Researcher: The target is chromosome replication initiation inhibitor protein, and the site is a mostly helical surface with adjoining loops. The binder is a nanobody, numbered sequentially along its chain.

Target: MRAGFKKINTFLMVVETGSFEEAAKRLYITPSAVSLRLSSLENEVGEKLILRRRPCVPTAKGEIFYQYALALREVKLQLDNAFNSKAADDK

Starting nanobody: EVQLVESGGRLVRTGGSLRLSCAASGYTISDYDHGWFRQAPGKEREVVAAIQGINGKTWYADSVKGRFTISRDNAKNTVYLQMNSLKPEDTAVYYCARGVMYRSGGGYEVRAFYWGQGTQVTVSS

The two are predicted to dock like this:
Amino acid sequence: MRAGFKKINTFLMVVETGSFEEAAKRLYITPSAVSLRLSSLENEVGEKLILRRRPCVPTAKGEIFYQYALALREVKLQLDNAFNSKAADDK
Amino acid sequence: EVQLVESGGRLVRTGGSLRLSCAASGYTISDYDHGWFRQAPGKEREVVAAIQGINGKTWYADSVKGRFTISRDNAKNTVYLQMNSLKPEDTAVYYCARGVMYRSGGGYEVRAFYWGQGTQVTVSS
Repeated sequence: MRAGFKKINTFLMVVETGSFEEAAKRLYITPSAVSLRLSSLENEVGEKLILRRRPCVPTAKGEIFYQYALALREVKLQLDNAFNSKAADDK
Repeated sequence: EVQLVESGGRLVRTGGSLRLSCAASGYTISDYDHGWFRQAPGKEREVVAAIQGINGKTWYADSVKGRFTISRDNAKNTVYLQMNSLKPEDTAVYYCARGVMYRSGGGYEVRAFYWGQGTQVTVSS
């Protein structure tokens, strides 16, 4: 899988909010950019991950993918904290 | 087809204990996050405990910490809620759910996609 963290984080945000529009708002991008990132991610993974309905929900494979994607975000947060905890306010 | 069937709800006295079961079918529980929710009369449904699929990490609402334990038996494809030191405030319909468990604010949230039918727990004084 070649997907970068940007696409994975977009997926996490959509699953957590249930809304392409809310995810777009929180990411400061357009809803069409969210859709494009998700379609690209699904193509790279080779699986549908999101059911596009109101509210949107993950597929069964999307739920499994979410668990690993969440773990990646948690590790990234830990990495960021280890190298930036003192400087968060100084930057 | 995904099904969740709760059982074990009944009338118990204050200070008593009770174990709820959630028999899952149509999927393997270890692959997914699960939560126990409850809804008291006139109140909104709230998550009380959750367990992550891949890591088995657990989370509890402050109102039940130290008294409730979520667990699972993968061989029986069943999720449990052990409830100890029950209080009248614990009276509710309890629901098993499958969804996603994630951090939100200082705690965890569960966004549920599949629900059981519920089991009634009544705690008398």

How do they meet?

Modeller: All structures and outcomes here are computed predictions, not measurements. In the nanobody's CDR1, Y32 rests on target A60, E63 and I64. The backbones of D31 and of CDR2's G53 and I54 hydrogen-bond to target Q67. In CDR3, R98 forms a salt bridge with target E63, while V100, Y102, R111 and F113 extend the interface.

Researcher: What comes of the first round, I29V and Y32F in CDR1?

Modeller: The pair is expected to hurt. Position 29 has no stable contact either way. Residue 32 loses target I64, the pose shifts, and two backbone hydrogen bonds to target Q67 disappear, which may explain the decline.

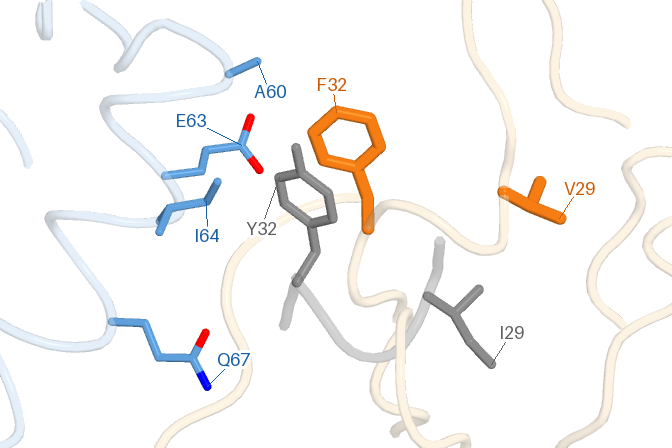
Y32F and I29V are shown with target A60, E63, I64 and Q67, with old side chains gray, new ones orange and target residues blue. Each close-up shows one of several predicted models, with close polar atoms joined by dashes; a bond that most other predictions lack is treated as absent in the text.

Researcher: And V100T with Y102R, in CDR3?

Modeller: The predicted effect is strongly negative, with no reliable pose. Both original residues lie against target Y66, so more polar replacements may suit that ring poorly.

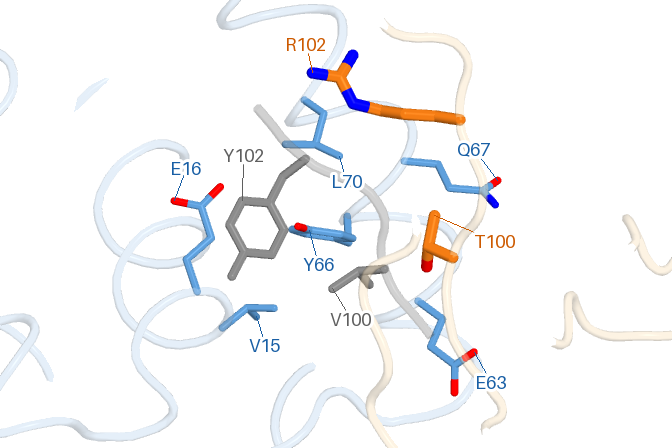
V100T and Y102R appear with target V15, E16 and Y66.

Researcher: What about R98K and Y102N?

Modeller: That variant is far inferior by the score and cannot be placed confidently. Lysine keeps the charge but may not reproduce arginine's bridge to target E63, while asparagine removes an aromatic surface.

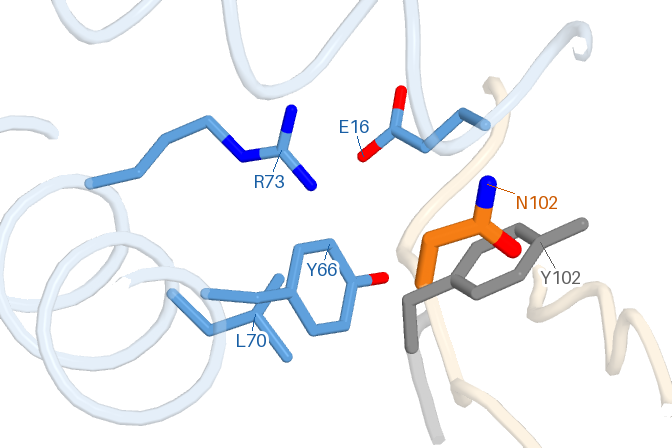
Y102N is drawn with target E16, Y66 and L70.

Researcher: How do D33G in CDR1 and F113Y in CDR3 fare?

Modeller: They are predicted to be beneficial, and both enter the current lead. Glycine largely withdraws from target Q67, while tyrosine keeps phenylalanine's contacts with target V57, P58 and E63. R111 trades a hydrogen bond to the backbone of target C56 for one to that of E16. V100 loses target V15 and Y102 loses target Y66, so the contacts offer no clear explanation.

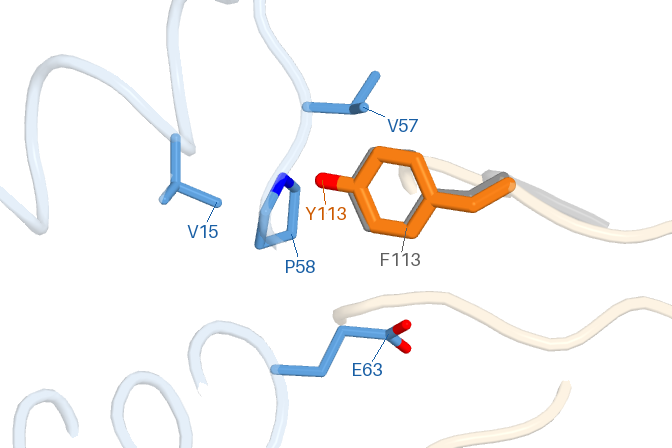
F113Y appears with target V57, P58 and E63.

Researcher: And Y32F with N55F, in CDR2?

Modeller: This design outperforms the current lead in silico and replaces it. Residue 32 keeps its partners. Where N55 had no lasting contact, F55 lies against target Q67, Y68 and A71, and I54 now reaches target I64. Added nonpolar burial plausibly helps, though neither mutation is tested alone.

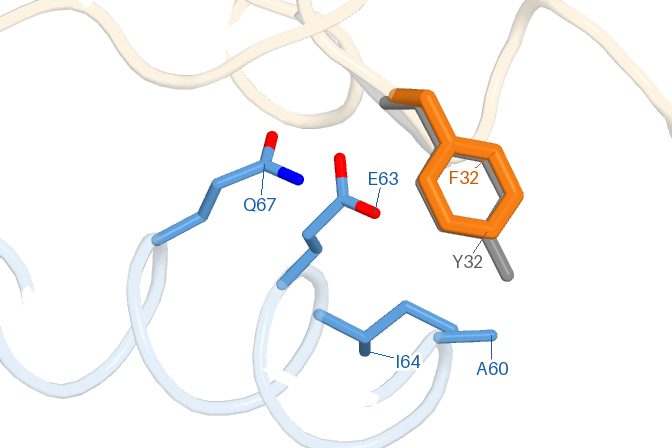
Y32F is shown with target A60, E63 and I64.

Researcher: What do D31N and I54F do?

Modeller: They are expected to hurt badly. Both positions lose their backbone hydrogen bonds to target Q67. N31 still touches target I64, but F54 retains only target Y68, perhaps because the ring is too bulky for isoleucine's place.

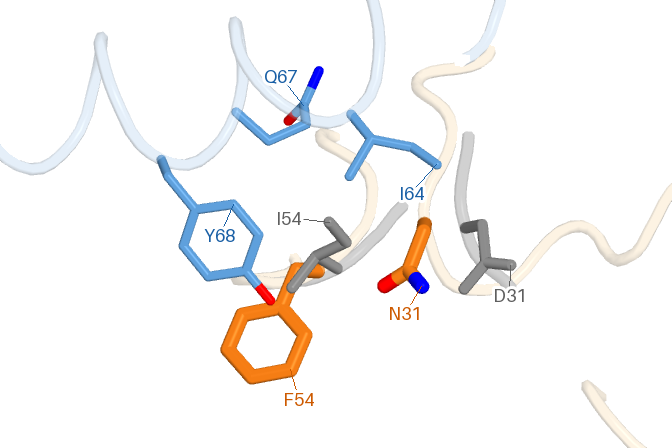
I54F and D31N appear with target I64, Q67 and Y68.

Researcher: How about V100L and Y113N?

Modeller: The result is far inferior by the score. L100 adds target E63 to its contact with target Y66, but N113 exchanges the ring's packing for a hydrogen bond to target E63. Y102 and R111 lose their bonds to the backbone of target E16. New bonds from R103 and Y108 to target Y66 and E74, respectively, apparently cannot compensate.

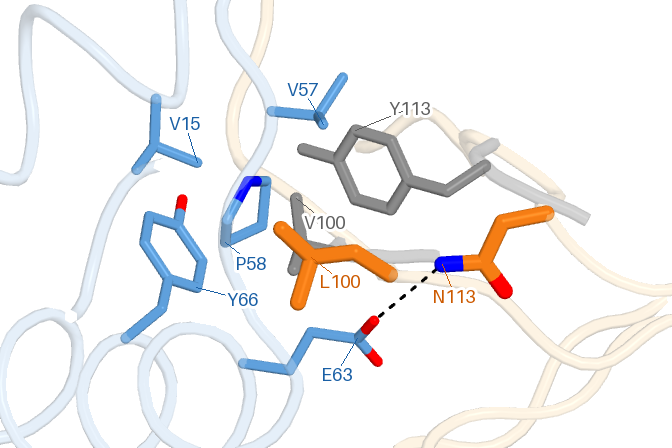
V100L and Y113N are drawn with target V57, P58, E63 and Y66.

Researcher: And Y102L with Y113P?

Modeller: They are predicted to be highly deleterious, leaving no trustworthy pose. Leucine's side chain cannot hydrogen-bond to target E16, and proline may bend CDR3 while uncovering target V57 and P58.

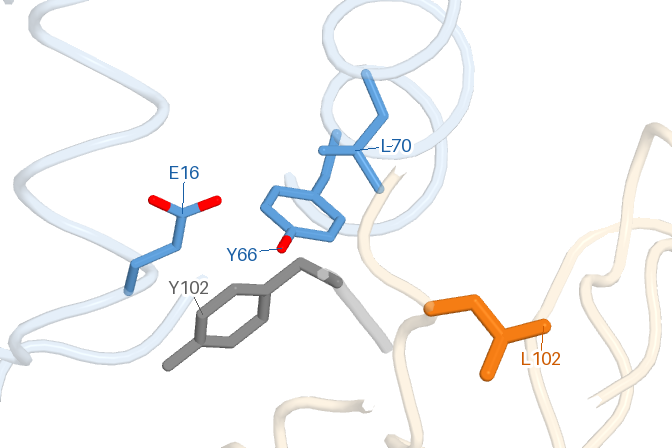
Y102L appears with target E16, Y66 and L70.

Researcher: What happens with Y102N and R111K?

Modeller: This round is predicted to be neutral, so the current lead stays. N102 still hydrogen-bonds to target E16 and now touches target L70. K111 rests on target E16 but loses target T17 and arginine's bonds to the target backbone. Gains and losses may cancel.

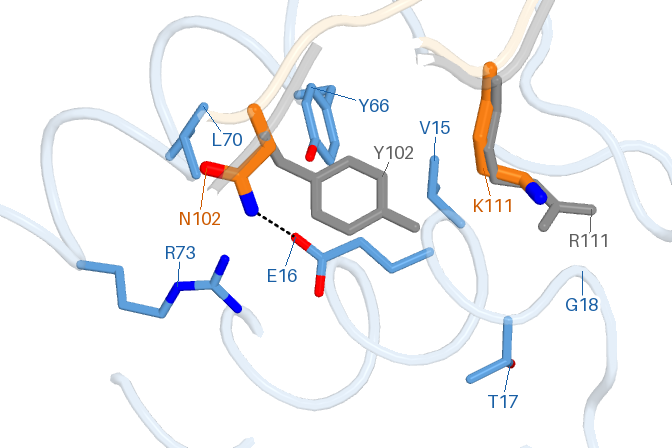
R111K and Y102N are shown with target V15, E16, T17 and L70.

Researcher: And F32I with F55L?

Modeller: The predicted effect is sharply negative. I32 loses target A60, and L55 leaves target Q67 and Y68, touching target A71 and E74. Although Q52 gains target L70, D31 and I54 lose their bonds to target Q67. Hydrophobicity alone seems insufficient, so ring shape may matter.

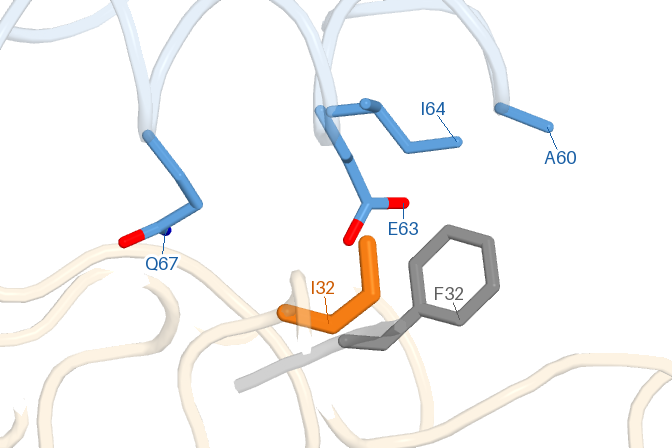
F32I appears with target A60, E63 and I64.

Researcher: What of I54E and Y113E?

Modeller: The variant greatly underperforms in silico, with no dependable pose. Both mutations put negative charge where the binder covers nonpolar surface, and target E63 may repel E113.

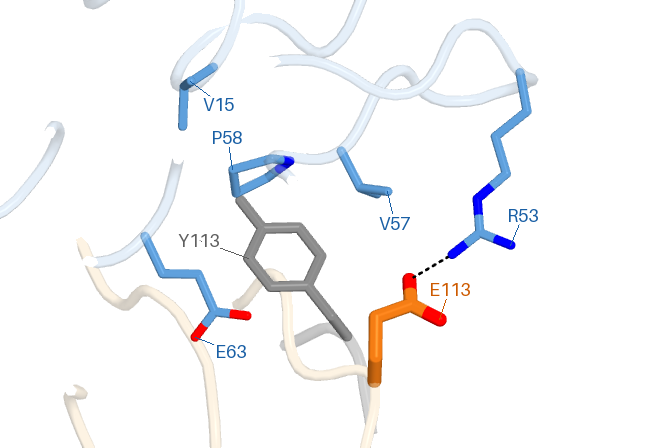
Y113E is drawn with target V57, P58 and E63.

Researcher: And F32K with G99N, in CDR3?

Modeller: They are expected to hurt severely, and the pose is unresolved. Lysine probably suits target A60 and I64 poorly, while asparagine may crowd the spot where glycine grazes target E63.

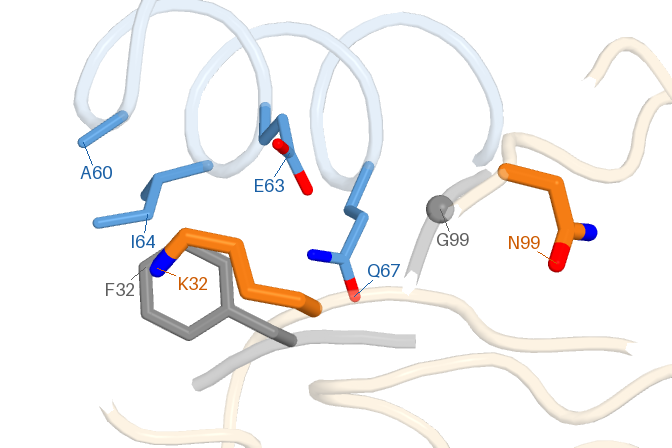
F32K and G99N appear with target A60, E63 and I64.

Researcher: How do Y102R and Y114N, both in CDR3, compare?

Modeller: They are far inferior by the score, with no convincing placement. Arginine may disturb the contact with target E16. Y114 only brushes target E63, so any cost there could involve loop support.

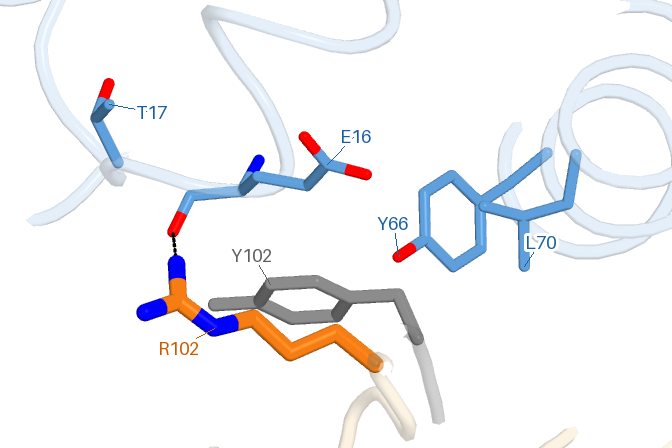
Y102R is shown with target E16, T17 and Y66.

Researcher: What about F32Y and F55G?

Modeller: The predicted effect is negative. Y32 keeps the same partners, but glycine gives up the packing on target Q67, Y68 and A71. D31 and I54 also lose their bonds to target Q67, consistent with F55 steadying this region, though its role is not isolated.

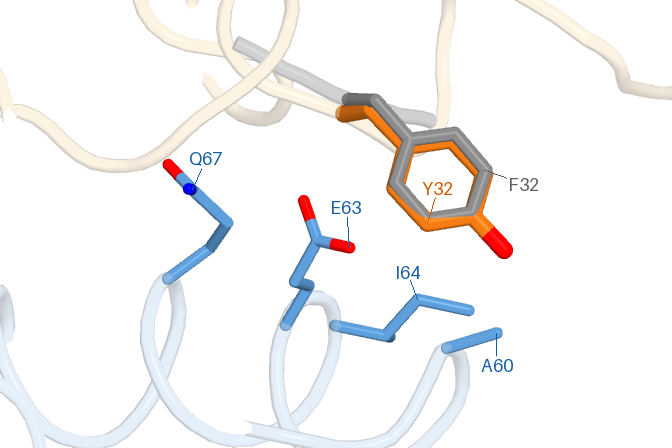
F32Y appears with target A60, E63 and I64.

Researcher: And R111K with Y114G?

Modeller: That pair is predicted to be strongly deleterious, and no clear pose emerges. R111K is tolerated alongside Y102N, so suspicion falls on Y114G, which may loosen CDR3.

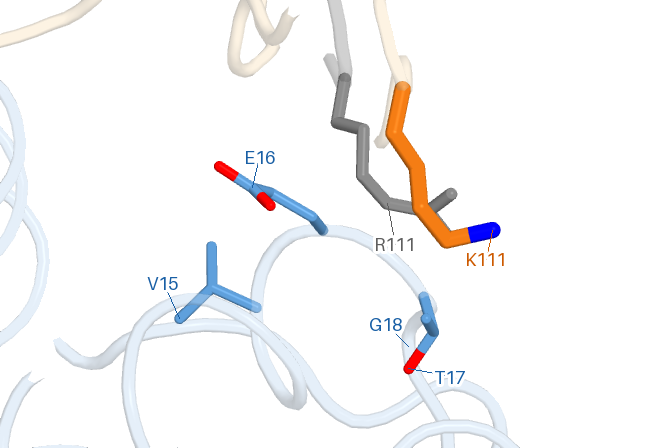
R111K is drawn with target V15, E16 and T17.

Researcher: What follows from G33A and R111Y?

Modeller: The design underperforms markedly in silico. Residue 33 still just skims target Q67. Y111 keeps target E16 but loses target T17 and the backbone bonds. Lysine loses those too in the neutral round, so contacts alone do not explain this drop.

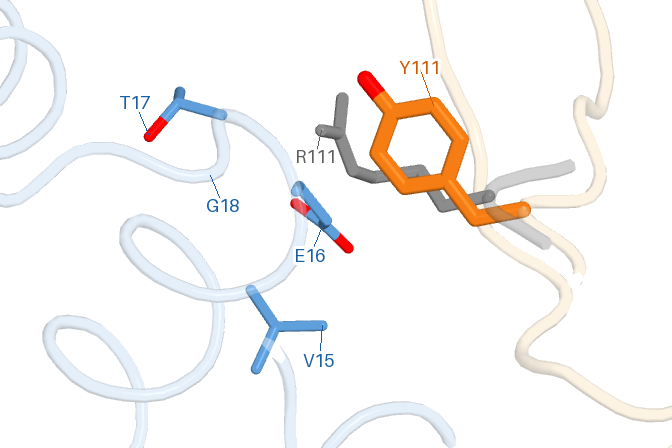
R111Y appears with target V15, E16 and T17.

Researcher: And G53D with I54W?

Modeller: Together they are expected to hurt greatly. Both backbone bonds from these positions to target Q67 vanish. W54 leaves target I64 and lies on target Y68 and A71, while F55 loses target Y68. Larger side chains may push CDR2 out of position.

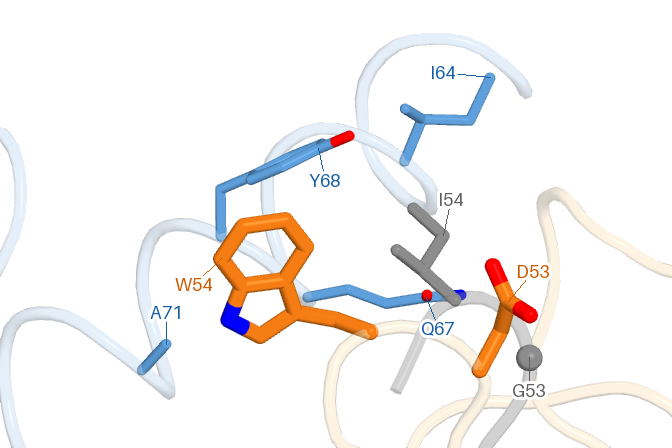
I54W and G53D are shown with target I64, Q67, Y68 and A71.

Researcher: Which design is best overall?

Modeller: The one carrying Y32F, D33G, N55F and F113Y. It is far superior to the start by the score, with a confidently predicted interface.

Final nanobody: EVQLVESGGRLVRTGGSLRLSCAASGYTISDFGHGWFRQAPGKEREVVAAIQGIFGKTWYADSVKGRFTISRDNAKNTVYLQMNSLKPEDTAVYYCARGVMYRSGGGYEVRAYYWGQGTQVTVSS

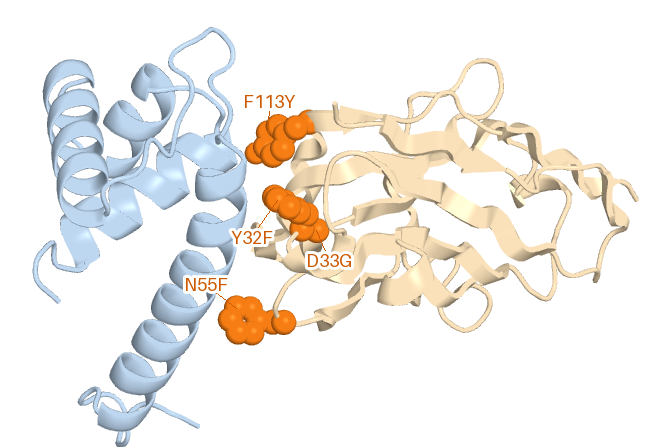
The final complex shows the target in pale blue and the binder in pale orange, with changed side chains as orange spheres.

Researcher: What does this target want from a binder?

Modeller: The predictions favor backbone hydrogen bonds from binder positions 31, 53 and 54 to target Q67, surrounded by well-fitted nonpolar side chains: F32 on target A60 and I64, I54 on target I64 and Y68, and F55 on target Y68 and A71.

In CDR3, they favor R98 paired with target E63, V100 against target Y66, and an aromatic ring at 113 over target V57 and P58. Positions 102 and 111 suit hydrogen-bond donors near target E16, with tyrosine and arginine doing about as well as asparagine and lysine.

Because the mutations come in pairs, individual preferences remain inferences. Still, the predictions argue against added bulk at 53 and 54, charge at 32, 54 or 113, and removing the rings at 32, 55, 113 or 114.